Stepwise mutation of a nanobody against a bacterial TUDOR domain protein

The target is the hypervirulence associated protein TUDOR domain-containing protein of Aureimonas altamirensis.

Target sequence, possibly a single domain: MYRKGSKVTWTWGNGTAEGRVEEKFTEKVTRKIAGKSITRNADKDNPAYMVVQDDGAKALKSESELSKA

Starting nanobody, numbered sequentially along the chain: QVQLVESGGGLVQAGGSLRLSCAASGRTSDIDGMGWFRQAPGKEREFVAAISLIDGIRYYADSVKGRFTISRDNAKNTVYLQMNSLKPEDTAVYYCAAAANYSEYGGPTKGLDYWGQGTQVTVSS

The predicted pose of the binder on its target:
């Protein structure tokens, strides 16, 4: 479980992104990011989070896709 | 298709800085991600940094985190790699790469579709 402000990481191939939790969702959530709809099937056991980097870039990620920084 | 042209490589002393540029031309509307890889002699090509052109999320290899910064200029279809605090271990040919169909579920499913010719970065002690 992560709280707002938690420092987290996630991966793409061999790369790692770092950001902070901005918002938590415990139900299915869809957000439009750069014109694309991104959906996560969140629930109490696998919440979803909006995560943000210092320059304001945002991604929607399930808890299972995140690691503690 | 898409052409990638790197620039900015060269010789620099340890502790110094360099800024690499990668200009994309052609059908650039099909590119959803761009990044940098490097290959030192006798080693496998390794990931350095990438930026999603969809959401702007930046990714780094652990070996460069805190020292290198990737950025973009959408008006010029160009990405940059600012390399600070350079070490001799950063010596390599740096390749720009681009992906079509950048999936938010884990990046490109087939790897990177386009590659530049590479630019040499040499860091002397």
């Amino acid at each position: 479980m992560y709280r707002k402000g938690s420092k987290v990481t996630w991966t793409w191939g061999n790369g790692t992104a770092e950001g902070r939790v901005e918002e938590k969702f415990t139900e299915k959530v869809t957000r439009k990011i750069a014109g694309k709809s991104i959906t996560r099937n969140a629930d109490k056991d696998n919440p979803a989070y909006m995560v943000v980097q210092d320059d304001g870039a945002k991604a929607l990620k399930s808890e299972s896709e995140l690691s503690k920084a | 298709q898409v052409q990638l042209v790197e620039s900015g490589g060269g010789l620099v002393q340890a502790g110094g800085s360099l800024r690499l540029s990668c200009a994309a031309s052609g059908r650039t509307s099909d590119i959803d991600g761009m990044g940098w890889f490097r290959q030192a002699p006798g080693k496998e090509r390794e990931f350095v940094a990438a930026i999603s052109l969809i959401d702007g999320i930046r990714y780094y290899a652990d070996s460069v985190k805190g020292r290198f910064t990737i950025s973009r200029d959408n008006a010029k279809n160009t990405v940059y790699l600012q390399m600070n605090s350079l070490k001799p271990e950063d010596t390599a040919v740096y390749y720009c790469a681009a992906a079509a169909n950048y999936s938010e579920y884990g990046g490109p499913t087939k790897g990177l579709d386009y590659w530049g010719q590479g630019t040499q970065v040499t860091v002397s002690s």

All structures and changes in binding described here come from a computational assessment of predicted interfaces, and none is measured.

The first step puts aspartate in place of Asn101 in the binder's CDR3. If tested, this variant should come out level with the starting design, which remains the reference, meaning the best design so far. Neither residue keeps a steady contact with the target, so the added charge probably has little to act on.

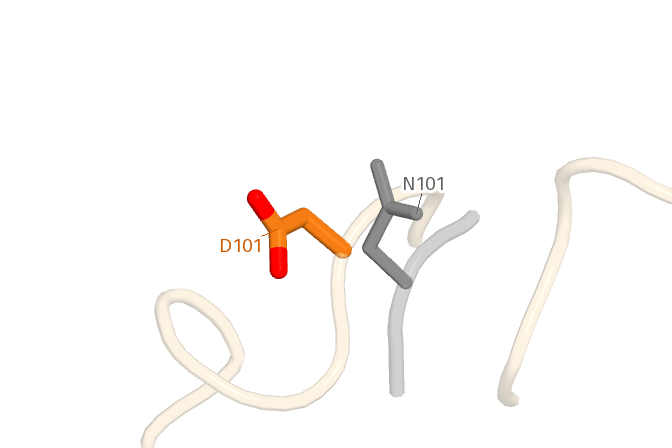
Aspartate in place of Asn101, with the old side chain gray and the new one orange; target residues, blue in the close-ups, are too distant to appear here. Here and below, any dashes link polar atoms that lie close in one sampled model; only those that persist from model to model count as bonds in the text.

The next step combines glycine in place of Ala50, phenylalanine in place of Ile54 and glycine in place of Pro108: likely on par with the reference, which stands. Phe54 keeps the contact with target Lys36 and reaches target Ile38, which binder Glu104 lets go. Both glycines give up packing against target Trp12. Gains and losses may cancel, though their sizes cannot be separated.

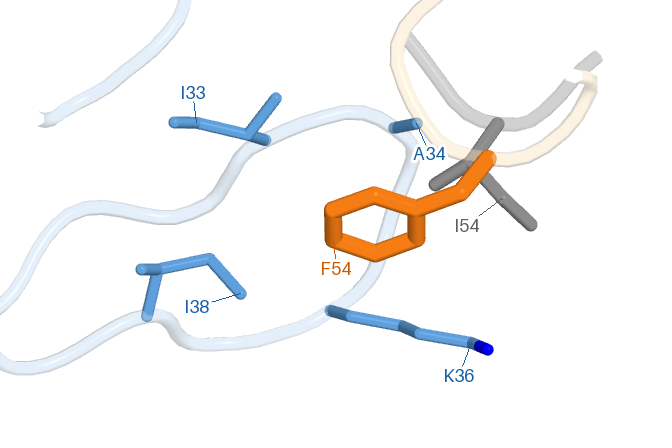
Phenylalanine in place of Ile54, with target Ile33, Ala34, Lys36 and Ile38.

With glutamate in place of Asp32, leucine in place of Gly56, tyrosine in place of Arg58 and tryptophan in place of Tyr59, the complex is predicted to be less stable. No reliable pose emerges, so only the old contacts offer clues. Binder Arg58 forms a salt bridge with target Asp55, which tyrosine cannot reproduce. Binder Tyr59 hydrogen-bonds to target Trp10 and lies across target Trp10, Thr11, Trp12, Gly15, Thr16 and Ala17, where a larger ring may fit poorly.

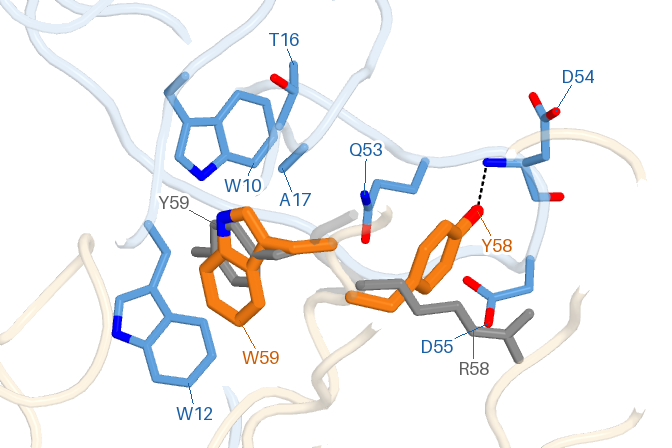
Tryptophan in place of Tyr59 and tyrosine in place of Arg58, with target Trp10, Trp12, Gln53 and Asp55.

With threonine in place of Gly56, glutamate in place of Ile57 and methionine in place of Gly106, the modelled interface is far less stable, and the binder cannot be placed with confidence. In the reference, binder Ile57 rests against target Trp10, Gln53, Ala57, Lys58 and Ala59. Burying a carboxylate there would plausibly be costly, although the two lost glycines may also matter.

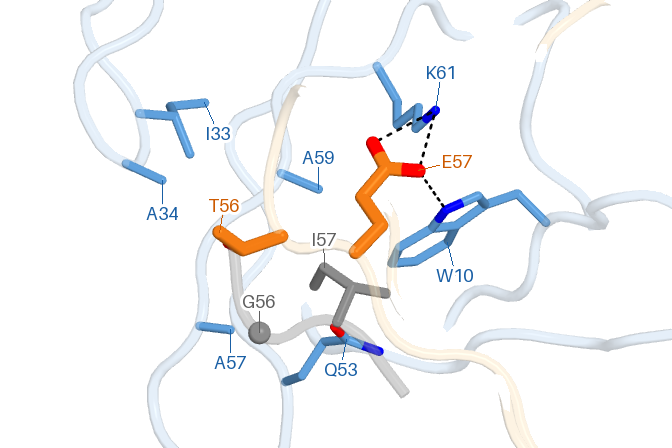
Glutamate in place of Ile57 and threonine in place of Gly56, with target Trp10, Gln53, Ala57 and Ala59.

The variant with leucine in place of Ile54, glutamate in place of Tyr59 and histidine in place of Tyr102 is expected to show far weaker binding than the reference. Its pose is uncertain. Both original tyrosines lean on target Trp12, and a charged side chain and a smaller, more polar ring probably cover that indole less well.

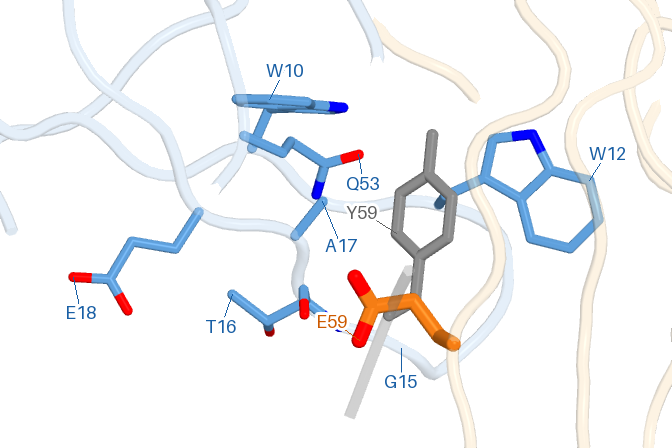
Glutamate in place of Tyr59, with target Trp10, Trp12, Thr16 and Glu18.

Taken together, glutamate in place of Asp32, arginine in place of Gly56, histidine in place of Tyr59 and phenylalanine in place of Tyr105 read as a large predicted loss for binding. Again there is no dependable structure. Histidine is aromatic, but it may be too short to reproduce the hydrogen bond and broad packing of binder Tyr59. The other mutations could contribute as much.

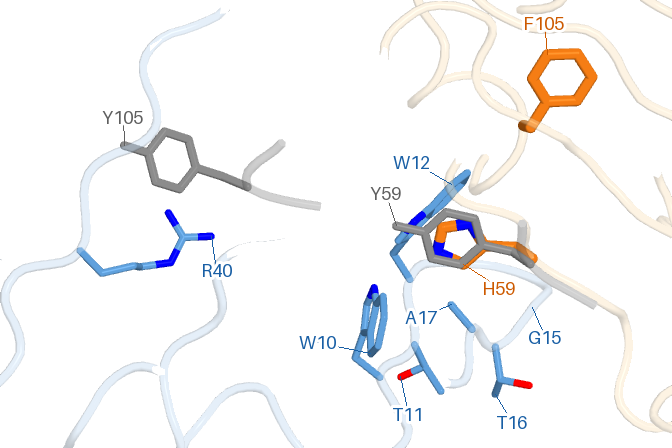
Histidine in place of Tyr59 and phenylalanine in place of Tyr105, with target Trp10, Trp12, Ala17 and Arg40.

If alanine in place of Gly106 is tested alone, it should come out level with the reference, so the starting design is retained. The glycine only grazes target Trp12 and Gly13, and the alanine grazes Trp12. A methyl group appears to be tolerated here without adding useful packing.

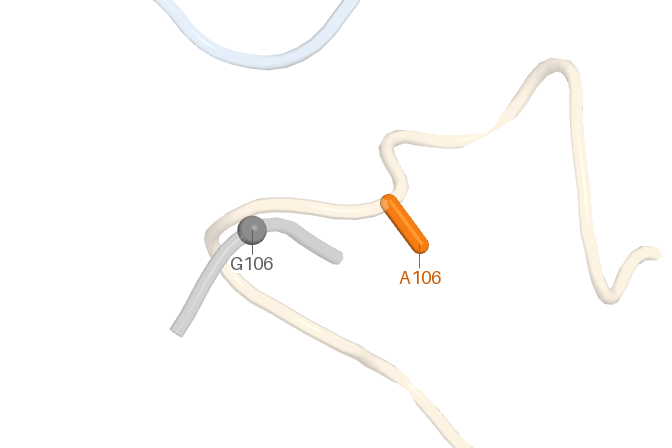
Alanine in place of Gly106, with the old binder laid onto the new pose.

The following step brings valine in place of Gly33, asparagine in place of Ser52, lysine in place of Arg58 and aspartate in place of Asn101: predicted to be a better binder, and the new reference. Val33 gives CDR1 a nonpolar contact with target Trp12. Binder Lys58 preserves the backbone hydrogen bond to target Gln53 and the salt bridge with target Asp55, while Asn52 and Asp101 make no lasting contact. Elsewhere, binder Thr109 meets target Asn14, and binder Ala50, Tyr59 and Glu104 lose packing on target Trp12, Thr11 and Ile38, respectively. The valine is an appealing explanation, but it is never tried alone.

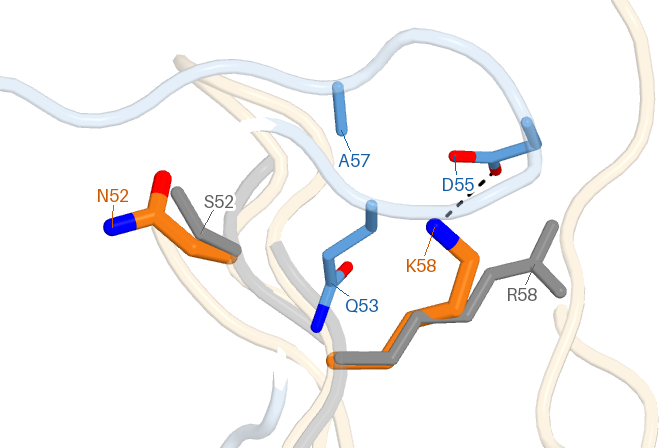
Lysine in place of Arg58 and asparagine in place of Ser52, with target Gln53, Asp55 and Ala57.

With threonine in place of Ile57, histidine in place of Lys58 and isoleucine in place of Tyr105 in the binder, the complex is predicted to be far less stable. Of the broad patch that isoleucine covers, Thr57 holds only target Gln53. His58 hydrogen-bonds to target Asp54 and Asp55 but forms no salt bridge, and Ile105 loses a marginal contact. The new polar contacts apparently do not repay the lost packing and charge pairing.

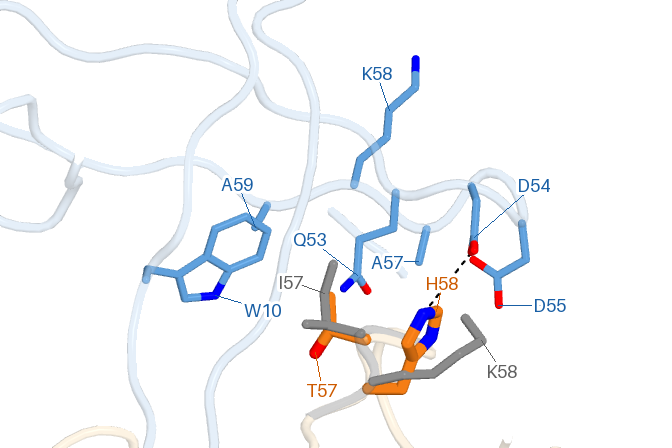
Histidine in place of binder Lys58 and threonine in place of Ile57, with target Trp10, Gln53, Asp54 and Asp55.

With tyrosine in place of Ile54, the modelled interface is plausibly as stable as before, and the reference is unchanged. Packing on target Lys36 gives way to a glancing contact with target Ala34. Because this mutation comes alone, it suggests that the Lys36 contact contributes little.

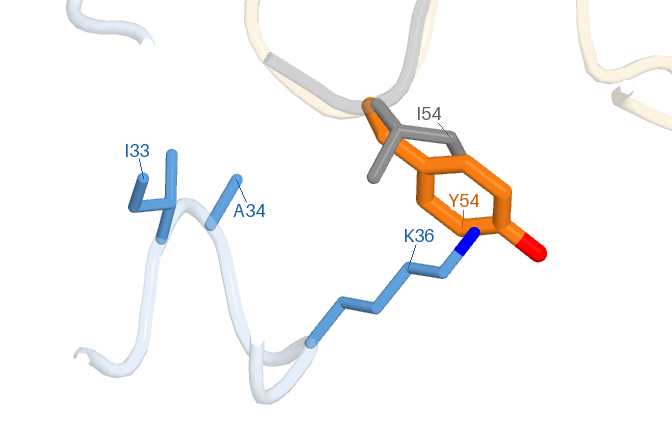
Tyrosine in place of Ile54, with target Ile33, Ala34 and Lys36.

A binder with phenylalanine in place of Gly56, glutamine in place of Lys58, valine in place of Glu104 and tryptophan in place of Pro108 is expected to bind far more weakly than the reference. Gln58 reduces the salt bridge with target Asp55 to a hydrogen bond, and Val104 abandons the one with target Arg40, while also removing a like charge near target Glu65. Phe56 finds little to touch. Trp108 spreads over target Trp12, Gly13 and Asn14, but binder Thr109 loses its contact there. The added bulk does not seem to compensate for what is lost.

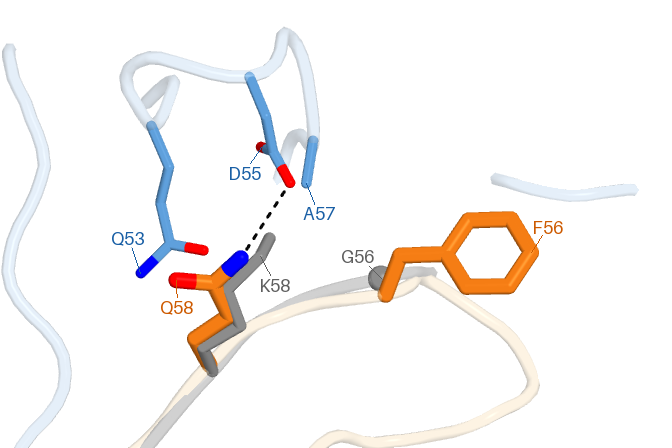
Glutamine in place of binder Lys58 and phenylalanine in place of Gly56, with target Gln53, Asp55 and Ala57.

In the binder, glutamate in place of Ile57, arginine in place of Lys58 and tyrosine in place of Glu104 amount to a large predicted loss for binding. The pose is unresolved. Arginine already serves at position 58 in the starting design, so suspicion falls on the other mutations, particularly Glu57, which also features in an earlier large loss.

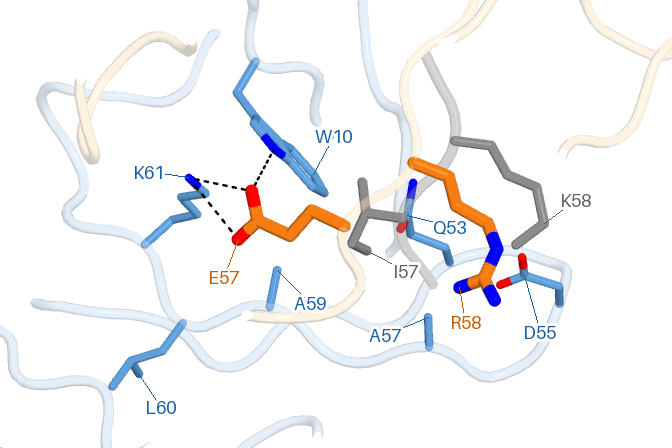
Glutamate in place of Ile57 and arginine in place of binder Lys58, with target Trp10, Gln53, Asp55 and Ala59.

If a binder with threonine in place of Ile54, tryptophan in place of Asp55, lysine in place of Tyr59 and serine in place of Thr109 is tested, it should come out far behind the reference. Without a trustworthy pose the cause is uncertain, but a flexible, charged lysine seems a poor substitute for a flat ring lying against target Trp10 and Trp12.

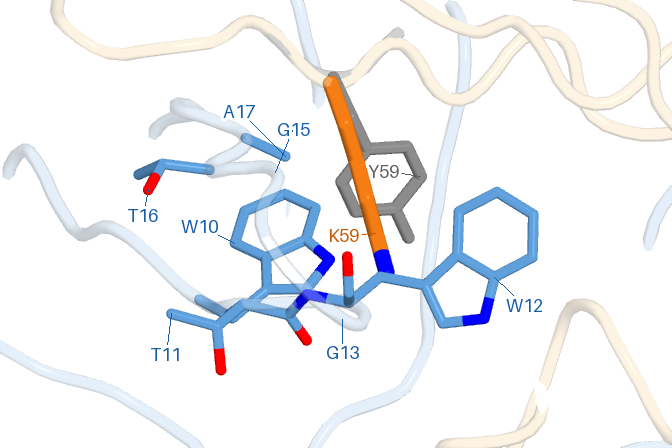
Lysine in place of Tyr59, laid onto the earlier design's pose, with target Trp10, Trp12, Gly15 and Ala17.

Next come lysine in place of Ala100, glutamate in place of Ser103 and alanine in place of Gly106: the result is expected to be a better binder, and all three pass into the reference. The contacts do not explain the gain. Lys100 has no steady partner on the target, Glu103 keeps the serine's backbone hydrogen bond to target Trp12, and Ala106, neutral when tried alone earlier, only brushes target Gly13.

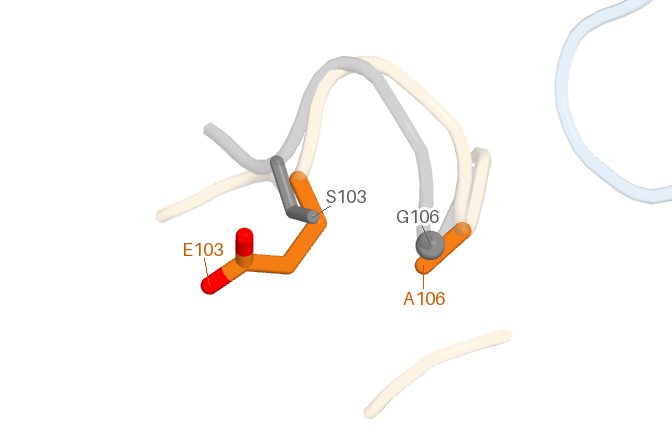
Alanine in place of Gly106 and glutamate in place of Ser103, with no target residue near enough to be drawn.

With lysine in place of Asp55, phenylalanine in place of Glu103 and serine in place of Pro108 in the binder, the complex is computed to be less stable. Target Trp12 loses both the backbone hydrogen bond from position 103 and the proline's packing, and binder Glu104 parts from target Arg40. Lys55 remains peripheral. Binder Phe47 gains packing on target Trp12 and binder Gly107 a backbone hydrogen bond to target Asn14, apparently without making up the difference.

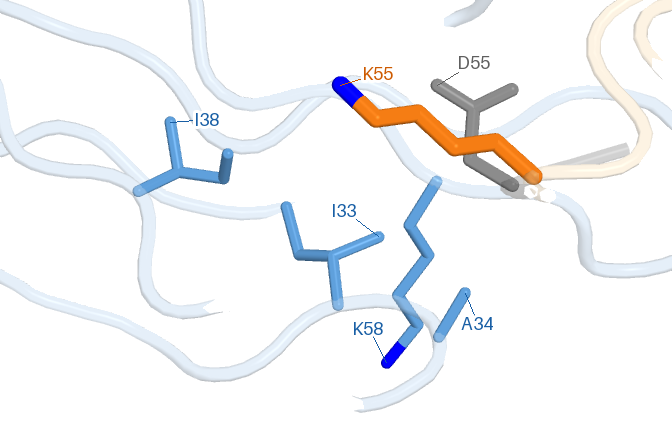
Lysine in place of binder Asp55, with target Ile33, Ala34, Ile38 and Lys58.

With histidine in place of Lys58, isoleucine in place of Tyr59 and tryptophan in place of Tyr105 in the binder, the modelled interface is plausibly less stable. The pose shifts, and the salt bridge to target Asp55 and the hydrogen bonds to target Trp10 and Glu65 disappear. Ile59 covers only target Trp12 and Ala17, and binder Phe47 leaves target Asn14 and Gly15. Binder Trp105 and Ile57 now reach target Trp12, which suggests that more contact with this indole is not sufficient in itself.

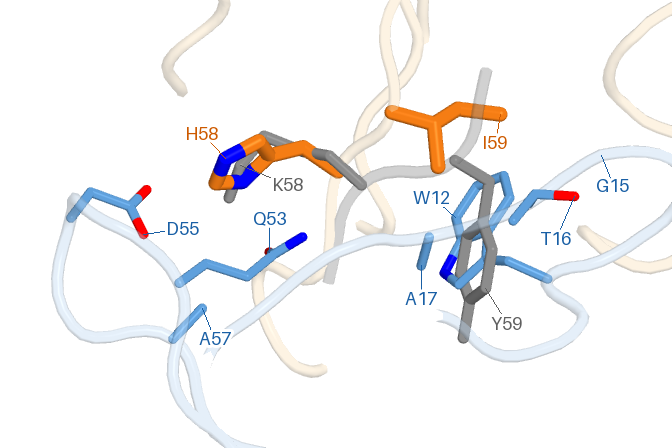
Isoleucine in place of Tyr59 and histidine in place of binder Lys58, with target Trp12, Ala17, Gln53 and Asp55.

The variant with only glycine in place of Pro108 is predicted to show stronger binding than the reference, and it takes over that role. Gly108 trades packing on target Trp12 for a backbone hydrogen bond to target Asn14. Binder Phe47 and Tyr105 settle against Trp12 instead, and binder Tyr102 gains a backbone hydrogen bond to it, although the salt bridge from binder Glu104 to target Arg40 is lost. Glycine's flexibility may let CDR3 fit more closely. The benefit seems to depend on context, since the same mutation gives no net gain alongside Gly50 and Phe54 in the starting design.

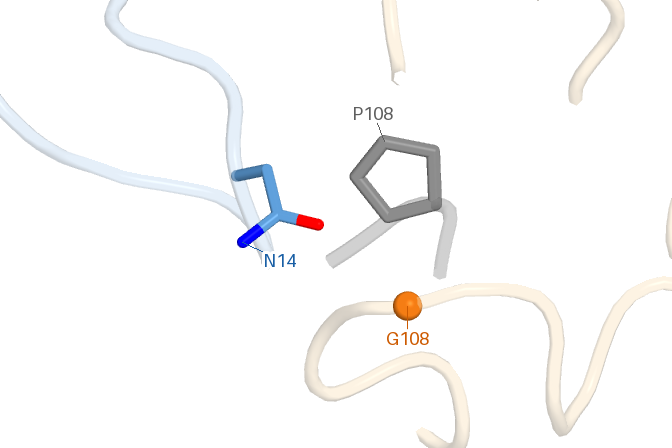
Glycine in place of Pro108, with the old binder laid onto the new pose and target Asn14 drawn.

This design is the best overall, with a confidently modelled interface and predicted binding far better than at the start. It carries Val33, Asn52, Lys58, Lys100, Asp101, Glu103, Ala106 and Gly108.

Final nanobody: QVQLVESGGGLVQAGGSLRLSCAASGRTSDIDVMGWFRQAPGKEREFVAAINLIDGIKYYADSVKGRFTISRDNAKNTVYLQMNSLKPEDTAVYYCAAAKDYEEYAGGTKGLDYWGQGTQVTVSS

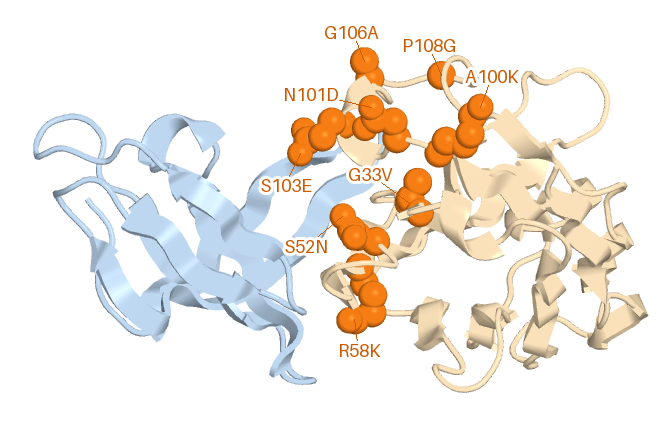
The whole final complex, with the target pale blue, the binder pale orange and the side chains that differ from the start as orange spheres.

The predictions favor a binder anchored by CDR2 positions 57 to 59. Position 57 suits a branched nonpolar side chain against target Trp10, Ala57 and Ala59. Position 58 suits lysine or arginine opposite target Asp55. Position 59 suits tyrosine, which hydrogen-bonds to target Trp10 and covers the neighboring strands, while the backbone of binder Tyr60 pairs with that of target Thr16. The predictions also favor surrounding target Trp12 with the binder's small nonpolar Val33 and Ala50 and aromatic Phe47, Tyr102 and Tyr105, with glycine at 108 bonding through its backbone to target Asn14.

Binder positions 54 and 101 appear tolerant, and the salt bridge to target Arg40 dispensable. The predictions disfavor a polar or charged residue at 57, loss of the positive charge at 58, and replacement of Tyr59 or Gly56, although each of these cautions rests on steps that change several residues at once.